# A nanobody against an AsnC-type protein

The target was an HTH asnC-type domain-containing protein from Alphaproteobacteria.

Target sequence: MAAEGRDEELIGLLRLNARESVAGLARKLGLSRSTVQDRLRRLEESGVIAGYEVRLAAGERPGVRAIVLLEIDQRHAGGIANALKGTPEIETVYSVSGRYDLAVIAAAQTTDHLDKVLDRVLAVDGVKKSESAVILSTKLDRR

Starting nanobody: QVQLQESGGGLVQPGGSLRLSCAASGTTISNNLMGWYRQAPGKERELVASIWPVGIISYAESVEGRFTISRDNVKNTLYLQMNSLKPEDTAMYYCRDRNENSWGQGTQVTVSS

Predicted starting complex, target first:
């Protein structure tokens, strides 16, 4: 469901500061407080706003993360997708262009745990090759 | 074609030491995530030690402080120094290039009291 033009502005303000007051949002949008509250409720109830989350500083995230590039046999793509979905330590899977087919973000509490997750991924039928890079620090995060 | 050949296994008394070697060809181990695995009879294969390209190393809890993974980039060879060996370290030991998803054929380590 596409957001209305002022809904897009409201969502944009929330991306900058999700804790902005209703009064502050209303001033910035040129709307009444009640209109803003009703729009927020509608966006949340309809699922356009799926939820809110806390972004932690890089040093406050315990554990280890890695970027894993996978070369796969496309005939097994469905089984690979299902296996990745079923692996809770996998945060994100991208289909990418270039030498590799998938880019995977994996996270675990320890390097030993992360290594076991990689073993599970590499064992899936159709996963041919990989390249893994441990994320040592986050230099910028605008998400 | 990637080939990995393990050597250095054998029979040793408890408390003894062994050094395993894995000679690699068709791949450059300094660029890859390399690992030593072991499989005892009736058990699943387990990761024992790994070394990442940037030099980050991890060990299974059961071997930490006793085993040391290292590599010689000139010889393209991975090592596992195993000290203070215990009967429970008895297993077939495998070298793996995890980037290429390639395994060696294994070398047997037996620690008998």
């Amino acid at each position: 469901m596409a957001a209305e033009g002022r809904d897009e502005e409201l969502i944009g303000l929330l991306r900058l500061n999700a804790r902005e007051s209703v009064a502050g949002l209303a001033r910035k949008l040129g709307l009444s407080r009640s209109t803003v509250q009703d729009r927020l409720r509608r966006l949340e109830e309809s699922g356009v706003i799926a939820g809110y989350e806390v972004r932690l500083a890089a040093g406050e995230r315990p554990g280890v993360r890695a970027i894993v590039l996978l070369e796969i046999d496309q005939r097994h793509a469905g089984g690979i997708a299902n296996a990745l979905k079923g692996t809770p330590e996998i945060e994100t899977v991208y289909s990418v262009s270039g030498r590799y087919d998938l880019a995977v973000i994996a996270a675990a509490q320890t390097t030993d745990h992360l290594d076991k997750v990689l073993d599970r991924v590499l064992a899936v039928d159709g996963v041919k090759k990989s390249e893994s890079a441990v994320i040592l620090s986050t230099k910028l995060d605008r998400r | 074609q990637v080939q990995l050949q393990e050597s250095g296994g054998g029979l040793v008394q408890p408390g003894g030491s062994l050094r395993l070697s894995c000679a690699a060809s068709g791949t450059t181990i300094s660029n890859n995530l390399m690992g030593w695995y072991r499989q005892a009879p009736g058990k699943e294969r387990e990761l024992v030690a790994s070394i990442w390209p940037v030099g980050i190393i991890s060990y299974a809890e059961s071997v930490e402080g006793r085993f040391t993974i290292s590599r010689d980039n000139v010889k393209n060879t991975l090592y596992l120094q195993m000290n203070s060996l215990k009967p429970e370290d008895t297993a077939m030991y495998y070298c793996r290039d995890r980037n290429e998803n390639s395994w060696g054929q294994g070398t047997q380590v037996t620690v008998s009291s």

The site comprised a helical stretch, Thr111 to Leu122, and the following loop and strand, Val127 to Val134. The helix carried Asp112, Asp115 and Asp119 among its leucines, while the strand began with Lys128 and Lys129. Numbering runs sequentially along each chain, not by an antibody scheme.

All structures, and the binding outcomes drawn from them, were computed rather than measured. Each mutant was made from and compared with the template, the best design up to that point.

## Aspartate in place of Glu100

Aspartate in place of Glu100, in CDR3, left predicted affinity about as it was. The shorter acid kept the salt bridge to target Lys129 but no longer rested against it, suggesting that charge mattered more than reach. The template kept glutamate.

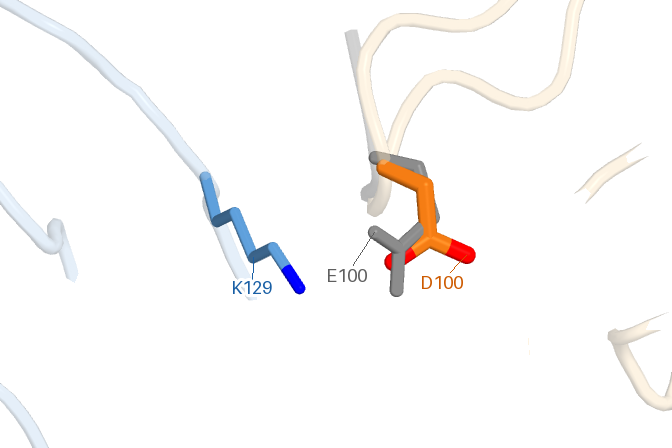
Aspartate (orange) in place of Glu100 (gray), with target Lys129 (blue). Each close-up shows one of several predicted models, with close polar atoms joined by dashes; some don't hold up in repeat predictions, and the text doesn't count them.

## Histidine in place of Ser58

Histidine in place of Ser58, in CDR2, seemed neutral for modelled binding and was not adopted. Serine had touched target Thr111 and hydrogen-bonded to Asp115. Histidine lay against both and Asp112, bonding instead to Thr111 and the Asp112 backbone, apparently an even exchange.

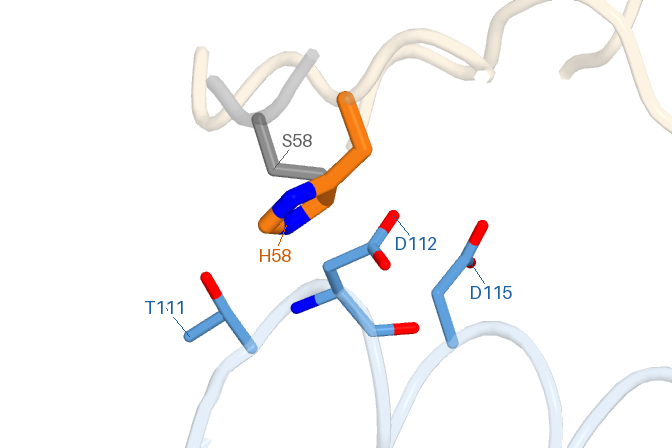
Histidine in place of Ser58, with target Thr111, Asp112 and Asp115.

## Phenylalanine in place of Ile56

Phenylalanine in place of Ile56 was expected to leave binding much the same. Either hydrophobic side chain at this CDR2 position met target Val134, and the larger ring found no new partner. Isoleucine stayed.

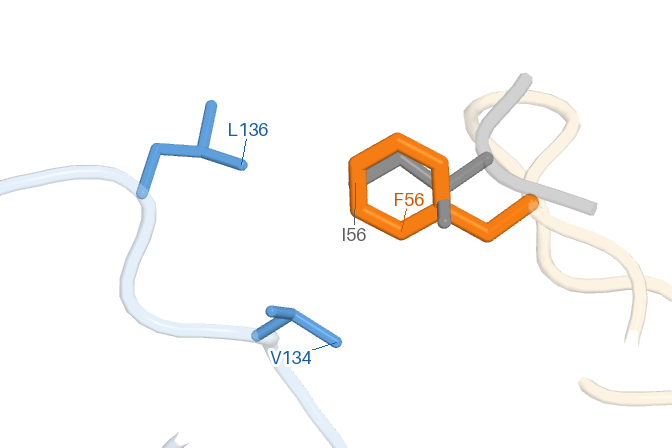
Phenylalanine in place of Ile56, with target Val134 and Leu136.

## Aspartate in place of Ser50

With aspartate in place of Ser50, the predicted interaction was undermined. This CDR2 serine had hydrogen-bonded to target Asp115, which a second carboxylate would probably repel. The mutant could not be placed reliably on the target.

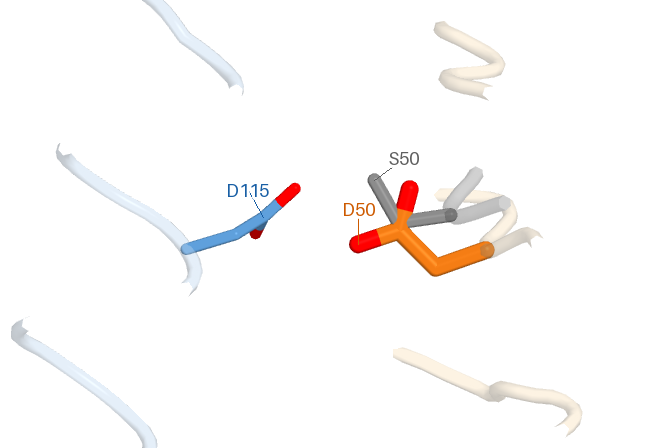
Aspartate in place of Ser50, with target Asp115.

## Aspartate in place of Ser58

Aspartate in place of Ser58 weakened predicted affinity and left the binding geometry uncertain. Since histidine had been tolerated, negative charge near target Asp112 and Asp115 was a likelier cause than loss of the serine hydroxyl.

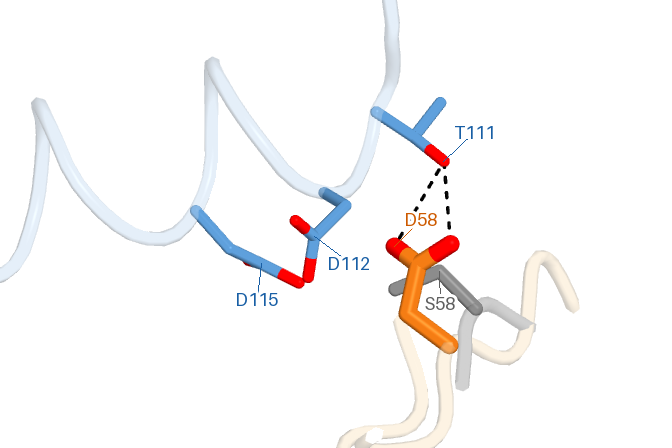
Aspartate in place of Ser58, with target Thr111, Asp112 and Asp115.

## Glycine in place of Arg98

Glycine in place of Arg98 seemed to hurt modelled binding severely, and no dependable complex emerged. This CDR3 arginine had formed salt bridges with target Asp115 and Asp119, while its backbone bonded to Ser130. Glycine removed the charge and may also have loosened the loop.

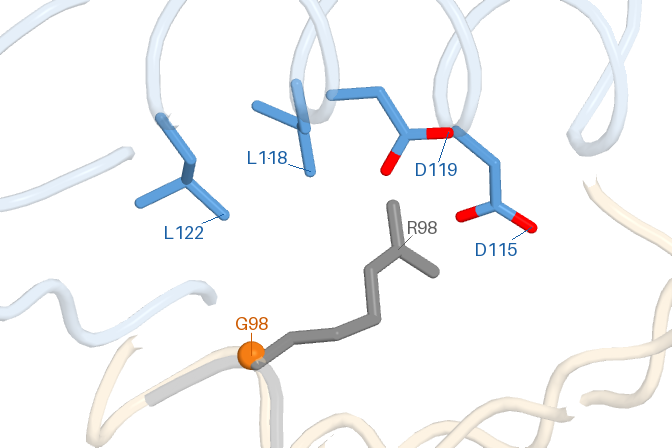
Glycine in place of Arg98, with target Asp115, Leu118, Asp119 and Leu122.

## Arginine in place of Asn99

Arginine in place of Asn99, in CDR3, was expected to weaken binding. It preserved the main-chain hydrogen bond to target Ser130 and added a salt bridge to Glu131, but lost packing against Ser130 and approached the target's own Arg99. Repulsion and lost packing plausibly outweighed the new ion pair.

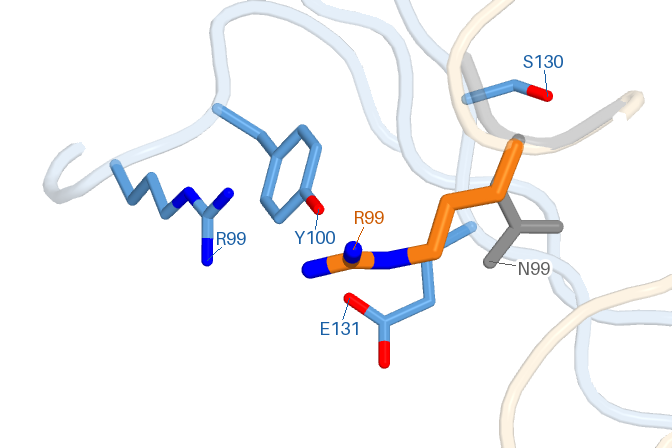
Arginine in place of Asn99, with target Arg99, Tyr100, Ser130 and Glu131.

## Asparagine in place of Leu33

With asparagine in place of Leu33, in CDR1, the predicted interaction was reinforced. Leucine had only grazed target Asp115 and Leu118, whereas asparagine hydrogen-bonded to Ser132. Nanobody Trp52 also gained contact with target Ala66 and Asp115, including a hydrogen bond to the latter. A small amide may have suited the polar strand and let the tryptophan settle better. This mutant became the template.

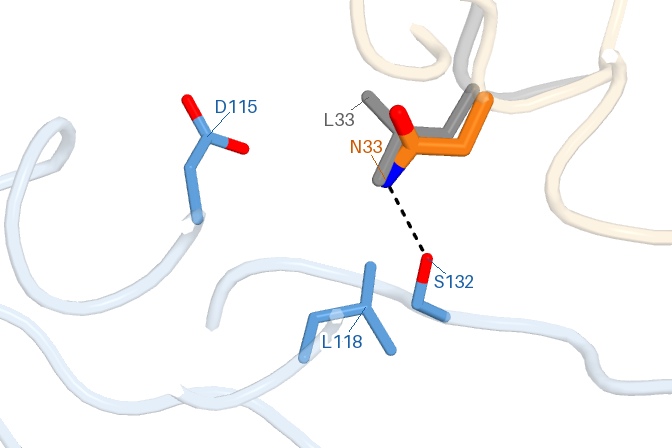
Asparagine in place of Leu33, with target Asp115, Leu118 and Ser132.

## Leucine in place of Asn31

Leucine in place of Asn31 improved predicted affinity and was carried forward. Neither CDR1 residue touched the target consistently, so direct contacts did not explain the gain. Elsewhere, nanobody Leu47 shifted from target Asp115 to Asp119, Ile56 reached target Thr111, and Ser58 bonded to target Asp112. The recently acquired Asn33 hydrogen bond disappeared.

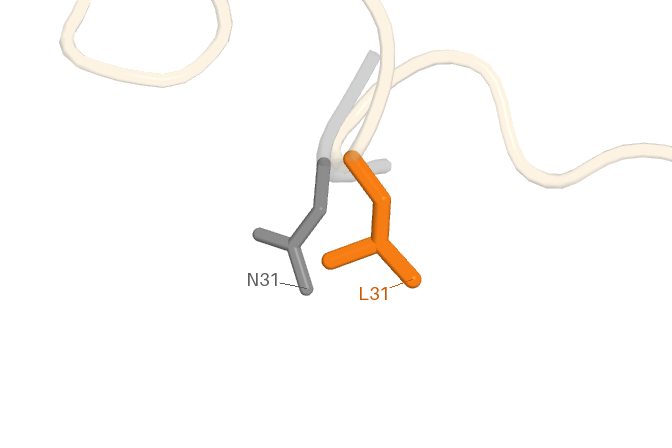
Leucine in place of Asn31, with no target residue near enough to draw.

## Serine in place of Trp52

Serine in place of Trp52 appeared to damage modelled binding badly. The CDR2 indole had covered target Leu114, Asp115, Leu118, Ser132 and Val134 and hydrogen-bonded to Asp115. Serine made no lasting contact, presumably leaving the hydrophobic patch between helix and strand uncovered.

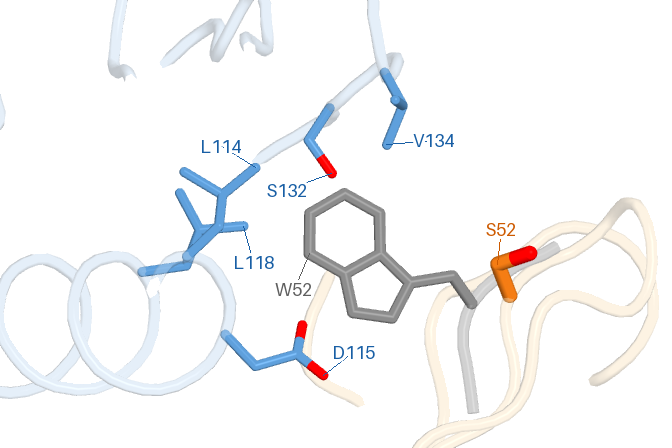
Serine in place of Trp52, with target Leu114, Asp115, Leu118, Ser132 and Val134.

## Tyrosine in place of Trp52

Tyrosine in place of Trp52 was expected to weaken binding greatly. It still bonded to target Asp115 and touched Leu118 and Val134, but no longer lay against Leu114, Asp115 or Ser132. Together with the serine mutant, this suggested that the patch needed the indole's full breadth.

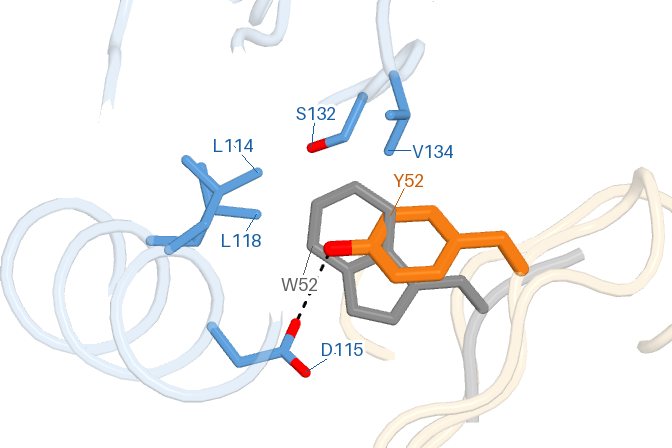
Tyrosine in place of Trp52, with target Leu114, Asp115, Leu118, Ser132 and Val134.

## Glutamate in place of Ser58

With glutamate in place of Ser58, the computed interaction suffered. In this template, serine hydrogen-bonded to target Asp112. Glutamate made much the same contacts as the earlier histidine but brought negative charge close to Asp112. Both acids had now fared worse here, pointing to repulsion rather than size.

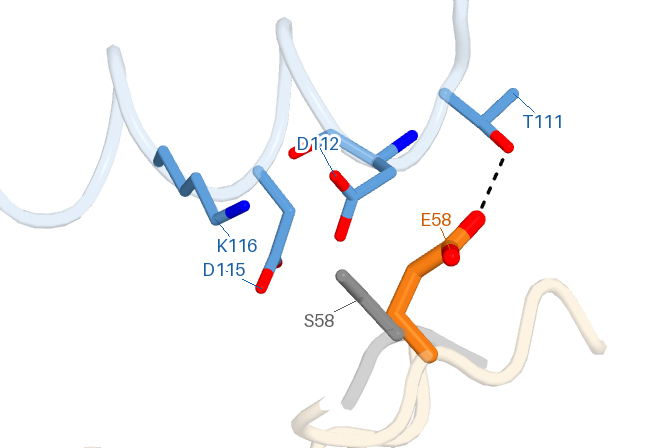
Glutamate in place of Ser58, with target Thr111, Asp112, Asp115 and Lys116.

## Proline in place of Glu100

Proline in place of Glu100 sharply lowered predicted affinity and gave no trustworthy binding arrangement. Unlike aspartate, proline could not form the salt bridge to target Lys129. Its ring may also have distorted the adjoining backbone that paired with target Ser130.

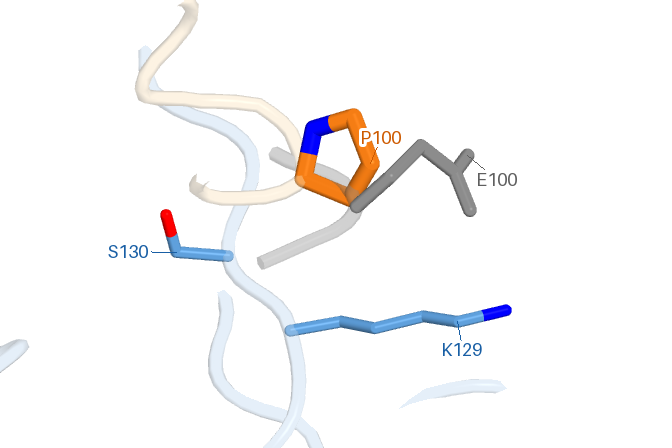
Proline in place of Glu100, with target Lys129 and Ser130.

## Proline in place of Asn101

Proline in place of Asn101, in CDR3, seemed very harmful to modelled binding. A hydrogen bond to the backbone of target Lys128 gave way to simple contact with that residue. Rigid and unable to donate a hydrogen bond, proline probably matched the strand edge poorly.

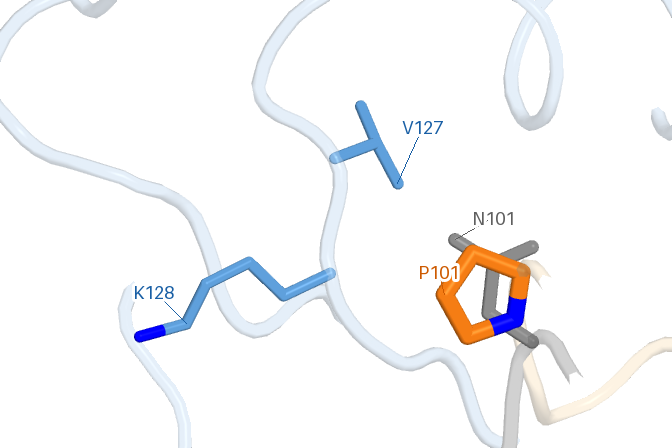
Proline in place of Asn101, with target Val127 and Lys128.

## Proline in place of Ser50

Proline in place of Ser50 was expected to weaken binding drastically. It touched target Asp115 but lost serine's hydrogen bond. Neither proline nor aspartate offered a side-chain donor, a likely shared defect, and proline may additionally have strained the nanobody backbone.

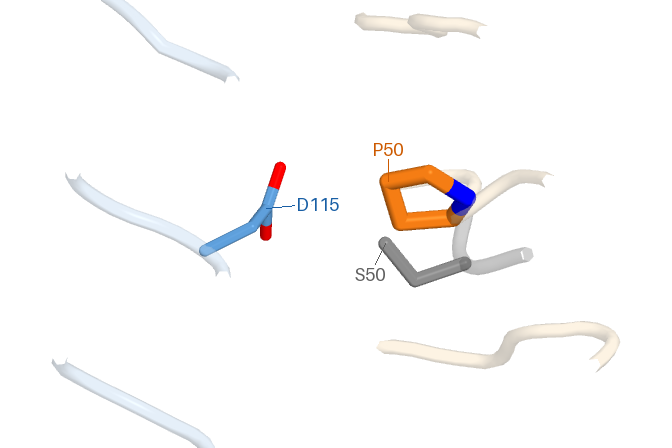
Proline in place of Ser50, with target Asp115.

## Tyrosine in place of Ile57

With tyrosine in place of Ile57, in CDR2, the predicted interaction was weakened. Isoleucine had merely brushed target Asp112, and tyrosine did the same with Thr111, which explained little. The cost may have been indirect, since losses elsewhere included the bond from nanobody Asn101 to target Lys128.

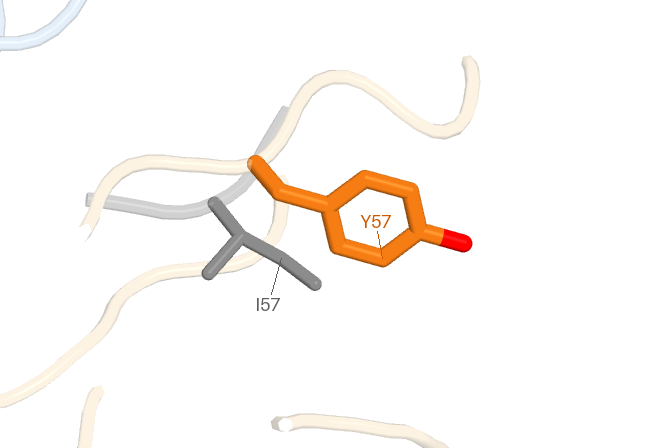
Tyrosine in place of Ile57, with no target residue close enough to show.

## Phenylalanine in place of Arg96

Phenylalanine in place of Arg96, in CDR3, greatly reduced predicted affinity. The ring leaned on target Leu122, but the salt bridge to Asp119 was gone. Hydrophobic contact apparently could not replace charge pairing on this acidic helix.

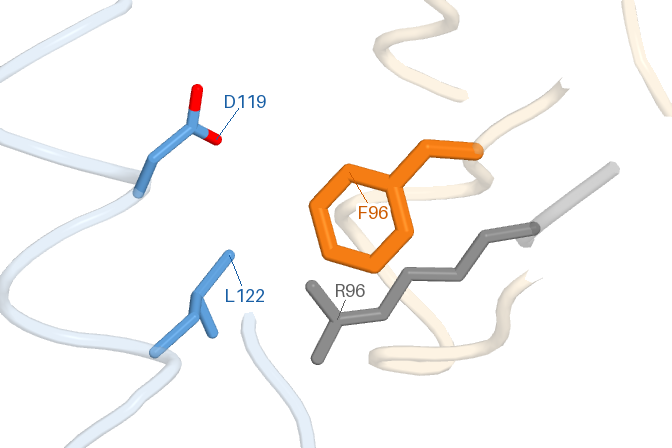
Phenylalanine in place of Arg96, with target Asp119 and Leu122.

## The final design

The best design carried asparagine in place of Leu33 and leucine in place of Asn31. It was predicted to bind far better than the starting nanobody, with moderate confidence in the modelled interface.

Final nanobody: QVQLQESGGGLVQPGGSLRLSCAASGTTISLNNMGWYRQAPGKERELVASIWPVGIISYAESVEGRFTISRDNVKNTLYLQMNSLKPEDTAMYYCRDRNENSWGQGTQVTVSS

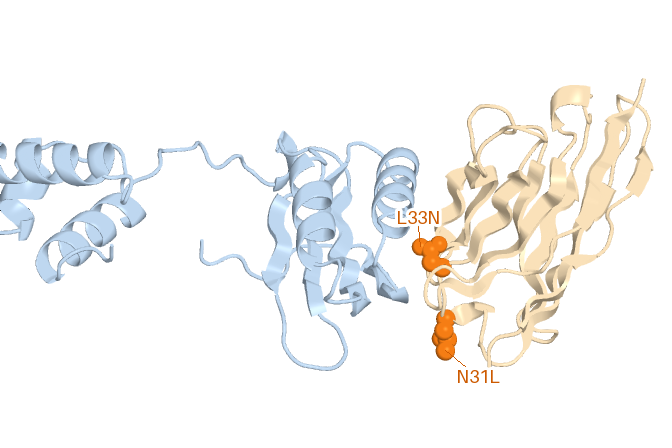
The final complex, with the target pale blue, the nanobody pale orange, and its mutated Leu31 and Asn33 side chains as orange spheres.

## What this target wants from a binder

Along the acidic helix, the predictions favored positive charges and hydrogen-bond donors: nanobody Arg96 facing target Asp119, Arg98 bridging target Asp115 and Asp119, and Ser50 bonding to target Asp115. Framework Tyr37 also bonded to target Asp119 but was never varied. Over the hydrophobic patch they favored the broad ring of Trp52, with isoleucine or phenylalanine at nanobody position 56.

Along the strand, they favored an acid at nanobody position 100 for target Lys129, flanked by asparagines bonding to the target backbone. In CDR1 they preferred Asn33 and Leu31, perhaps through indirect effects, since neither held a steady target contact in the final model.

The predictions argued against acids at nanobody positions 50 and 58, arginine at 99, tyrosine at 57, proline at 50, 100 or 101, a smaller side chain at 52, and the loss of either Arg96 or Arg98.